The target is a UPF0033 domain-containing protein from Bacteroidales, possibly just one domain of it. Its site spans helices and neighbouring loops, mixing many acidic side chains with hydrophobic and basic ones.

Target sequence: MTLIDTKGQLCPAPLILAKKGIQEAAQGEEIEILTDNETSFHNLKNYLKELKLTPTITKQENVHILKLYKTDTLVDELNPASFCETPIKPTYVVAIKSEFMGTGDDEIGHLLMEAFLDSLLESDKLPSAILLYNSGVKIALKETVTARSLQELENIGVPIYACGKCLEYYNVKEMIAVGMISNMFSITKLLTEAGHVIYP

Starting antibody Fv: VH: EVQLLESGGGLVQPGGSLRLSCAASGITFKSRTDMYWVRQAPGKGLEWIGSITFSKHALTYYADSAKGRFTISRDNSKNTLYLQMNSLRAEDTAVYYCARSDASRYYGMDLWGQGTLVTVSS VL: DIQMTQSPSSLSASVGDRVTITCQASESVSSSWFAWYQQKPGKAPKLLIYRASSLESGVPSRFSGSGSGTDFTLTISSLQPEDFATYYCQQIWDLKTQTATFGGGTKVEIK

In silico complex, binder last:
């Protein structure tokens, strides 16, 4: 059984976690999704319906429990975030334009970026997305220390988007280890719709 | 001086349960400190059992030999790491070590406890 | 899961010898997450090398690590009496599965 615990999470995190858990589950494996939010519960139901998955739904104390079995579903074809029907409260987005935090010496810039990502993991308020473009895509490549920090952020429901054109330019598209490949139209939309944007 | 000390080992029958503790002294569990359980059967090599990550989200990961039977947790107020072992089998007989990785020094288990022996036998 | 194969499983050597231990992963592993350990009988393991080639504090300079991808090597340039031990390689974080794997160990004995 694969357990997907989304309690305490707000859109799009519960849907991101559900996608990941369904992708990782073995064929025919039982999957259990937990949520303590009525909006997330509704969005999860709509997401699963579009994947042609029909959960058995129960409720215990304020937690919705959605049980289902892994089938031959093409999870990669749907963007989980598009199933957020209720307006998301103003949140912030992290836009990473360089593999270095700040401007100056490259060695300290690398160390600062590592520390920044690890500090995000400890934050009470997680970003609604992390966007990587220009040389910033390099922090998601295998062999990088930062790829682990990004993987942990993705594991707790923070979507990570990397500019595909940038990956092609640097000739590293095959080396990406974390995140989803995206385009500038989608990245621009996330930037313009964010309540706040942080450029580290 | 920083030390890790395991406790809770002993003799247990197959199918039984046991809870191991790993107490840290000389430091508190920091952000950026990953913790691990590693075991070694008599005369055999090292086997990673599972990990718990440094963040407040405390993500846990397990070897296939441990999944569904073992649970890692920690109590930061007590500076203590735990391993709950259920449905124990004879092949779980080993010395169990706790270890940490200081993420600021990147990516090795740089501090180990002395180990505690678990014997699963009728 | 990634399998880590150490060679040789044991060896006999004399003080002063150059000793080479190899570790082969079943698939590419990140050098950032690759380490070597020494374990003496009755003792807990001790970290020697992290990030494939970085020497842990207090480890003598006769120890060195090298390699990337699937092939890694621990070298002792001039074996000393205190180096008789079992050596383990490890990948500590697989980005795909978040699991760790030790190699099977290499026992270094006095000839």

H: and L: mark the binder's heavy and light chains, each numbered sequentially, and unprefixed residues belong to the target. Each candidate is compared with the template, the best design so far. Structures and effects on binding are all computed, not measured.

Hypothetically, would L:S30→D, in CDR-L1, make binding worse or better? Worse, by prediction, so the template stays. The serine hydrogen-bonds to E143. Aspartate bonds to that residue's backbone but brings a negative charge close to its carboxylate, and repulsion probably explains the loss.

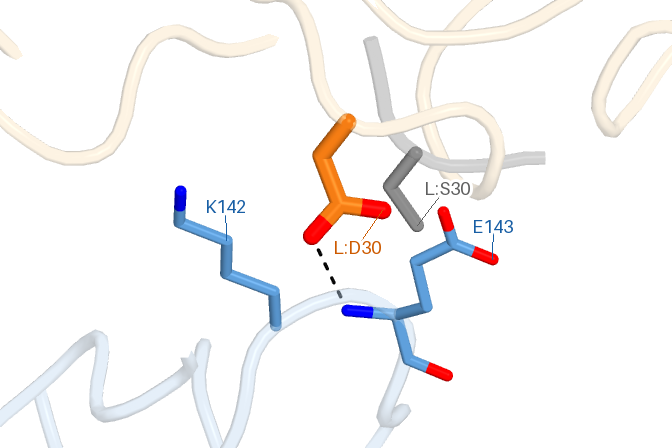
L:S30→D beside K142 and E143, with the old side chain gray, the new one orange and target residues blue. In every panel, a dashed line is a polar contact in that particular model; some don't hold up in repeat predictions, and the text doesn't count them.

Does L:V29→N, next door, do anything to binding at all? Not really: it is predicted neutral and is not kept. Valine only grazes E143, and asparagine only grazes K142 and E143, so the added polarity seems to have little to work with.

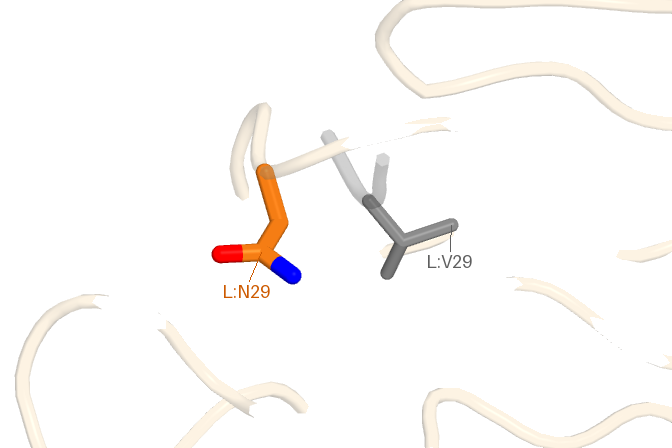
L:V29→N, with no target residue close enough to be drawn.

Is the L:L95→F candidate, edited in CDR-L3, predicted to be the better binder? Yes, far better, and it becomes the template. Leucine lies against K142, A147, R148 and A177. Phenylalanine keeps these neighbours and also reaches Q151, to which its backbone hydrogen-bonds. The larger ring plausibly fills more of a surface formed by alanines and the hydrocarbon stems of long side chains.

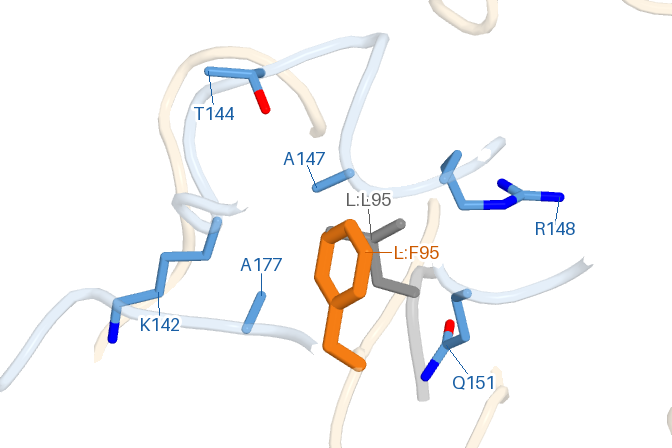
L:L95→F among K142, T144, A147, R148, Q151 and A177.

Would you keep L:S32→I, in CDR-L1, or drop it? Either way, predicted binding hardly shifts, and the template stands. Serine hydrogen-bonds to the backbone of E143, whereas isoleucine rests against E143, T144 and V145. The extra packing may simply offset the lost bond.

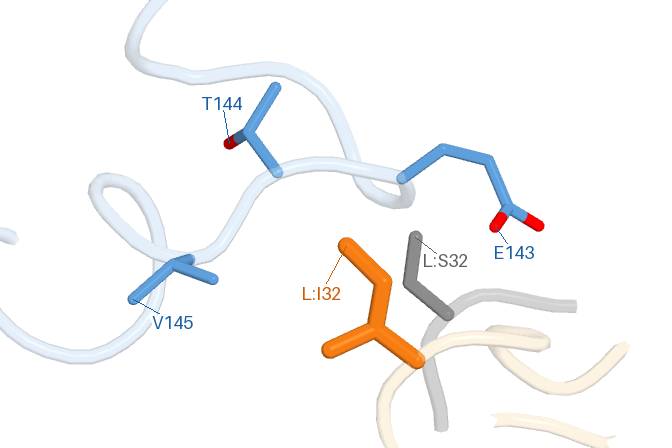
L:S32→I beside E143, T144 and V145.

How do H:Y106→K in CDR-H3 and L:W93→S in CDR-L3 together alter recognition of the target? Predicted recognition worsens sharply, and both are discarded. The tyrosine touches V145, while lysine finds no stable partner. The tryptophan covers R148 and hydrogen-bonds to Q151, while serine scarcely reaches R148. Losing aromatic surface is a likely cause, but this candidate cannot divide the blame between the edits.

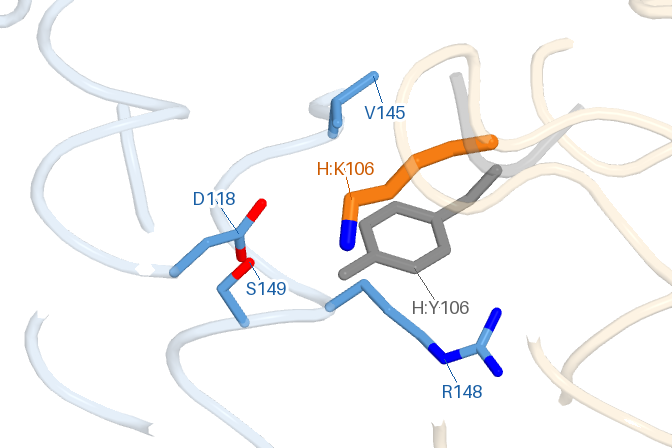
H:Y106→K with D118, V145, R148 and S149.

Hypothetically, would L:S30→E with L:F95→K make binding worse or better? Far worse, the prediction says, and neither is kept. In the template, L:S30 brushes K142 and E143 while L:F95 sits in its patch. The candidate cannot be placed reliably on the target, so its contacts are unknown. Chemistry suggests repulsion between glutamate and E143, and between lysine and K142 or R148, but that is conjecture.

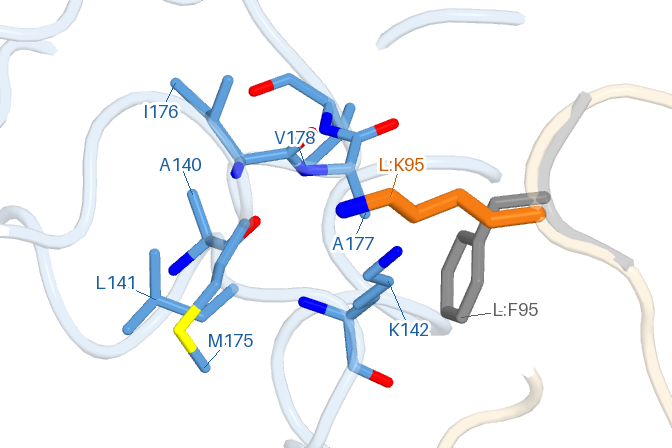
L:F95→K laid onto the template's pose, with A140, L141, K142, M175, I176, A177 and V178.

Does H:K56→H, in CDR-H2, do anything to binding at all? Yes, it strengthens predicted binding, and this is the new template. Lysine forms a salt bridge with D124 and hydrogen-bonds to the backbone of E122 and S123. Histidine gives up the salt bridge, yet still bonds to the E122 backbone, lies against S123 and D124, and hydrogen-bonds to D124. Its neighbours H:S55 and H:H57 gain bonds to the backbone of L121 and S123, respectively. A compact polar ring may seat this loop better than a long, flexible chain does.

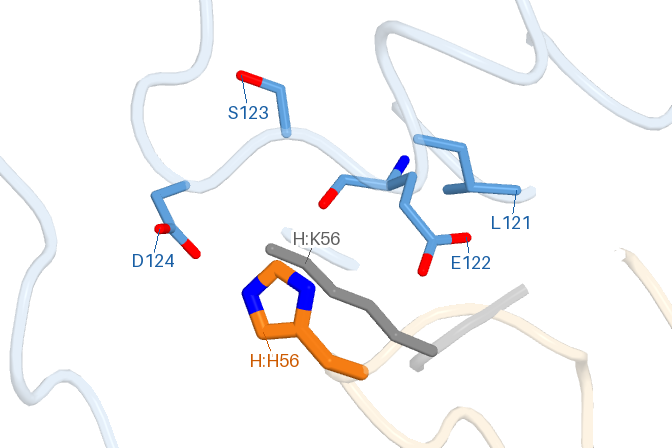
H:K56→H beside L121, E122, S123 and D124.

Is the L:I92→V candidate, edited in CDR-L3, predicted to bind better? No, it comes out comparable and is set aside. Isoleucine makes only glancing contact with R148, and the shorter valine has no lasting contact at all, so there is apparently little to lose.

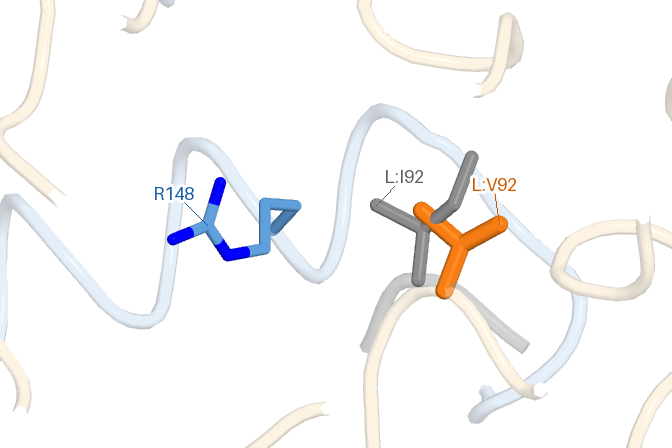
L:I92→V near R148.

Would you keep the pair H:A103→R in CDR-H3 and L:A100→S in CDR-L3, or drop it? Keep it: predicted binding improves, and both edits enter the template. Neither alanine has a stable hold on the target, nor does the new serine. The arginine forms salt bridges with D118 and E152, hydrogen-bonds to S149 and lies against R148, while H:R105 gives up its contacts with D118 and R148. The flanking acids presumably make it tolerable to have two positive charges so close. Arginine looks the likelier contributor, although neither edit is tested alone.

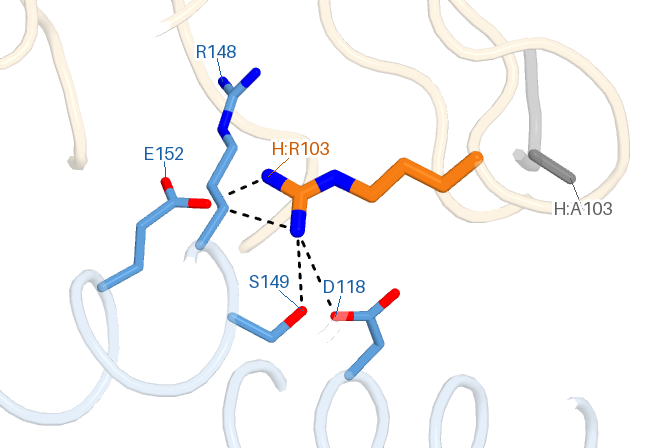
H:A103→R among D118, R148, S149 and E152.

How does H:T53→Y, in CDR-H2, alter recognition? In the model it is essentially unchanged, so threonine stays. Threonine touches and hydrogen-bonds to E152. Tyrosine instead meets L121 and E122, bonding to the latter, while H:F54 loses contact with D118 and L121. This looks like an even trade.

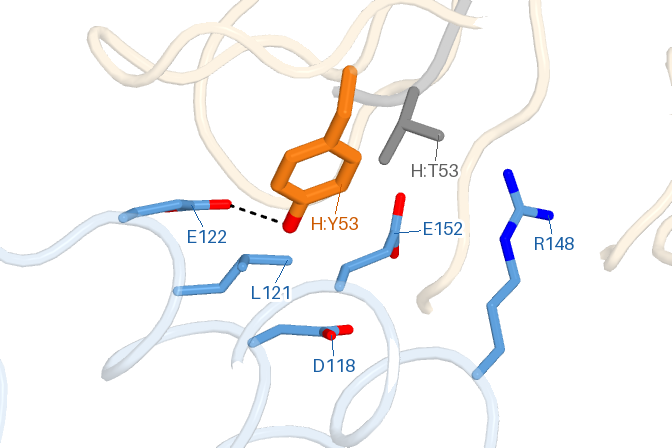
H:T53→Y with D118, L121, E122, R148 and E152.

Hypothetically, would L:W93→Q make binding worse or better? The prediction is far worse, and the edit is rejected. Tryptophan spreads across R148, Q151 and E152 and hydrogen-bonds to Q151. Glutamine keeps that bond and still touches R148, but no longer packs against Q151 or E152. The broad ring therefore seems to matter in a way the hydrogen bond cannot replace, which also fits the earlier candidate with serine here.

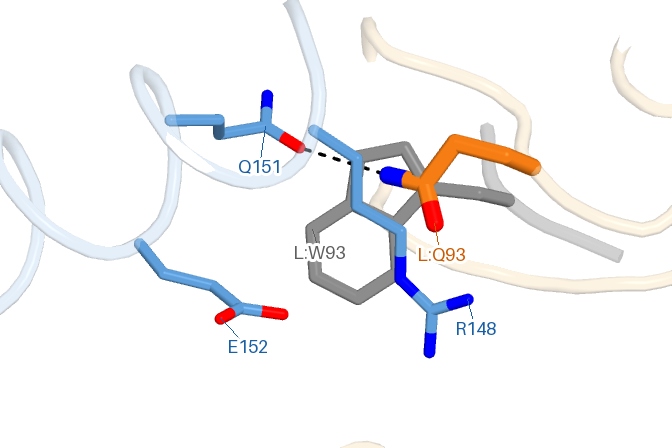
L:W93→Q beside R148, Q151 and E152.

Do H:S55→Y in CDR-H2 and L:F95→V together do anything to binding? Yes, they greatly weaken it in the prediction, and the template holds. Tyrosine trades serine's hydrogen bond to the L121 backbone for packing across L121, E122 and E152. Valine retains the A177 contact and the backbone bond to Q151, but falls short of K142, A147 and R148. Vacating that patch could explain the drop, though the tyrosine may contribute too.

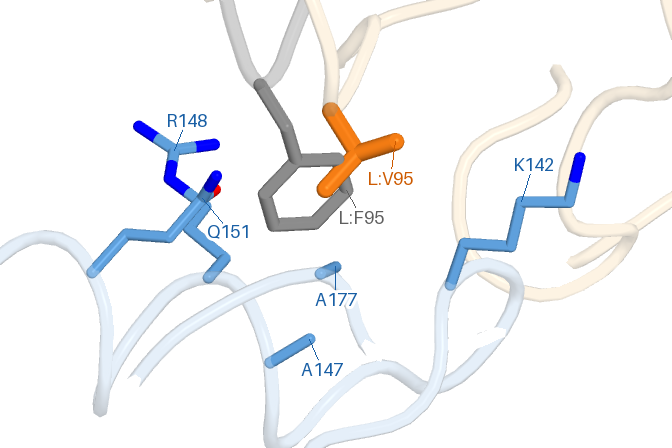
L:F95→V among K142, A147, R148, Q151 and A177.

Is the L:W33→M candidate, edited in CDR-L1, predicted to be the better binder? No, it is about equal and is not carried forward. Tryptophan touches V145 and R148, and methionine keeps only R148. A flexible hydrophobic chain appears to suffice here, so contact with R148 does not by itself make a tryptophan indispensable.

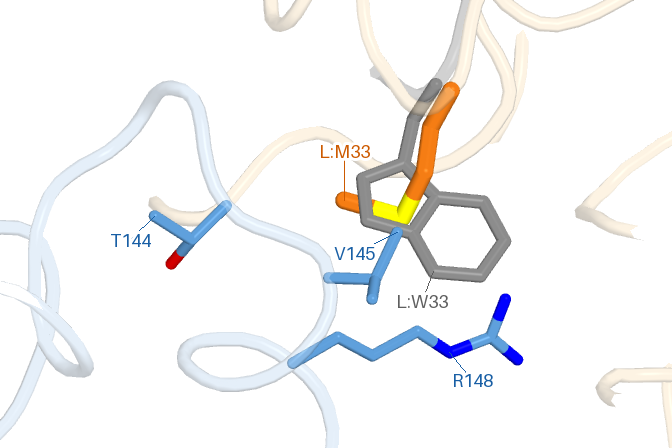
L:W33→M beside T144, V145 and R148.

Would you keep L:F95→Q or drop it? Drop it, because predicted binding suffers badly. Glutamine touches only A177, losing the ring's contacts with K142, A147 and R148 and the backbone bond to Q151. This edit comes alone, and its result agrees with the leucine, lysine and valine designs in suggesting that the patch prefers a large, nonpolar side chain.

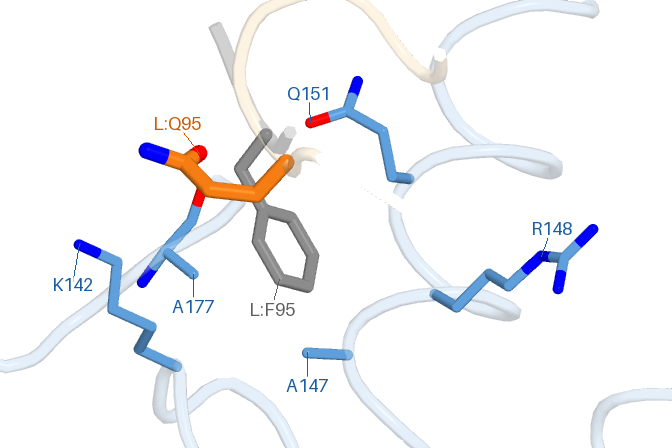
L:F95→Q among K142, A147, R148, Q151 and A177.

The best design overall carries L:L95→F, H:K56→H, H:A103→R and L:A100→S. It has a confidently modelled interface and is predicted to bind far better than the starting antibody.

Final sequence: VH: EVQLLESGGGLVQPGGSLRLSCAASGITFKSRTDMYWVRQAPGKGLEWIGSITFSHHALTYYADSAKGRFTISRDNSKNTLYLQMNSLRAEDTAVYYCARSDRSRYYGMDLWGQGTLVTVSS VL: DIQMTQSPSSLSASVGDRVTITCQASESVSSSWFAWYQQKPGKAPKLLIYRASSLESGVPSRFSGSGSGTDFTLTISSLQPEDFATYYCQQIWDFKTQTSTFGGGTKVEIK

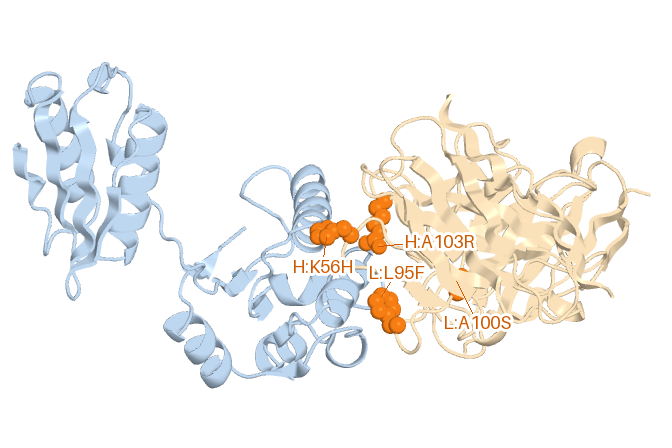
The whole final complex, with the target pale blue, the binder pale orange and side chains that differ from the start as orange spheres.

So what does this target want? Above all, the predictions favor large aromatic side chains in CDR-L3: L:F95 against K142, A147, R148 and A177, and L:W93 across R148, Q151 and E152. On the heavy chain they favor histidine at H:56, hydrogen-bonding along the stretch from E122 to D124, and probably arginine at H:103, between D118 and E152. The salt bridges from H:R32 to D118 and from H:D34 to R148 appear in both the starting and final models, though neither residue is edited.

Positions L:29, L:32, L:33, L:92 and H:53 tolerate the substitutions tried, with no clear predicted gain. The predictions argue against an acid at L:30, next to E143, and against smaller or more polar replacements for the rings at L:93 and L:95, even when a hydrogen bond survives.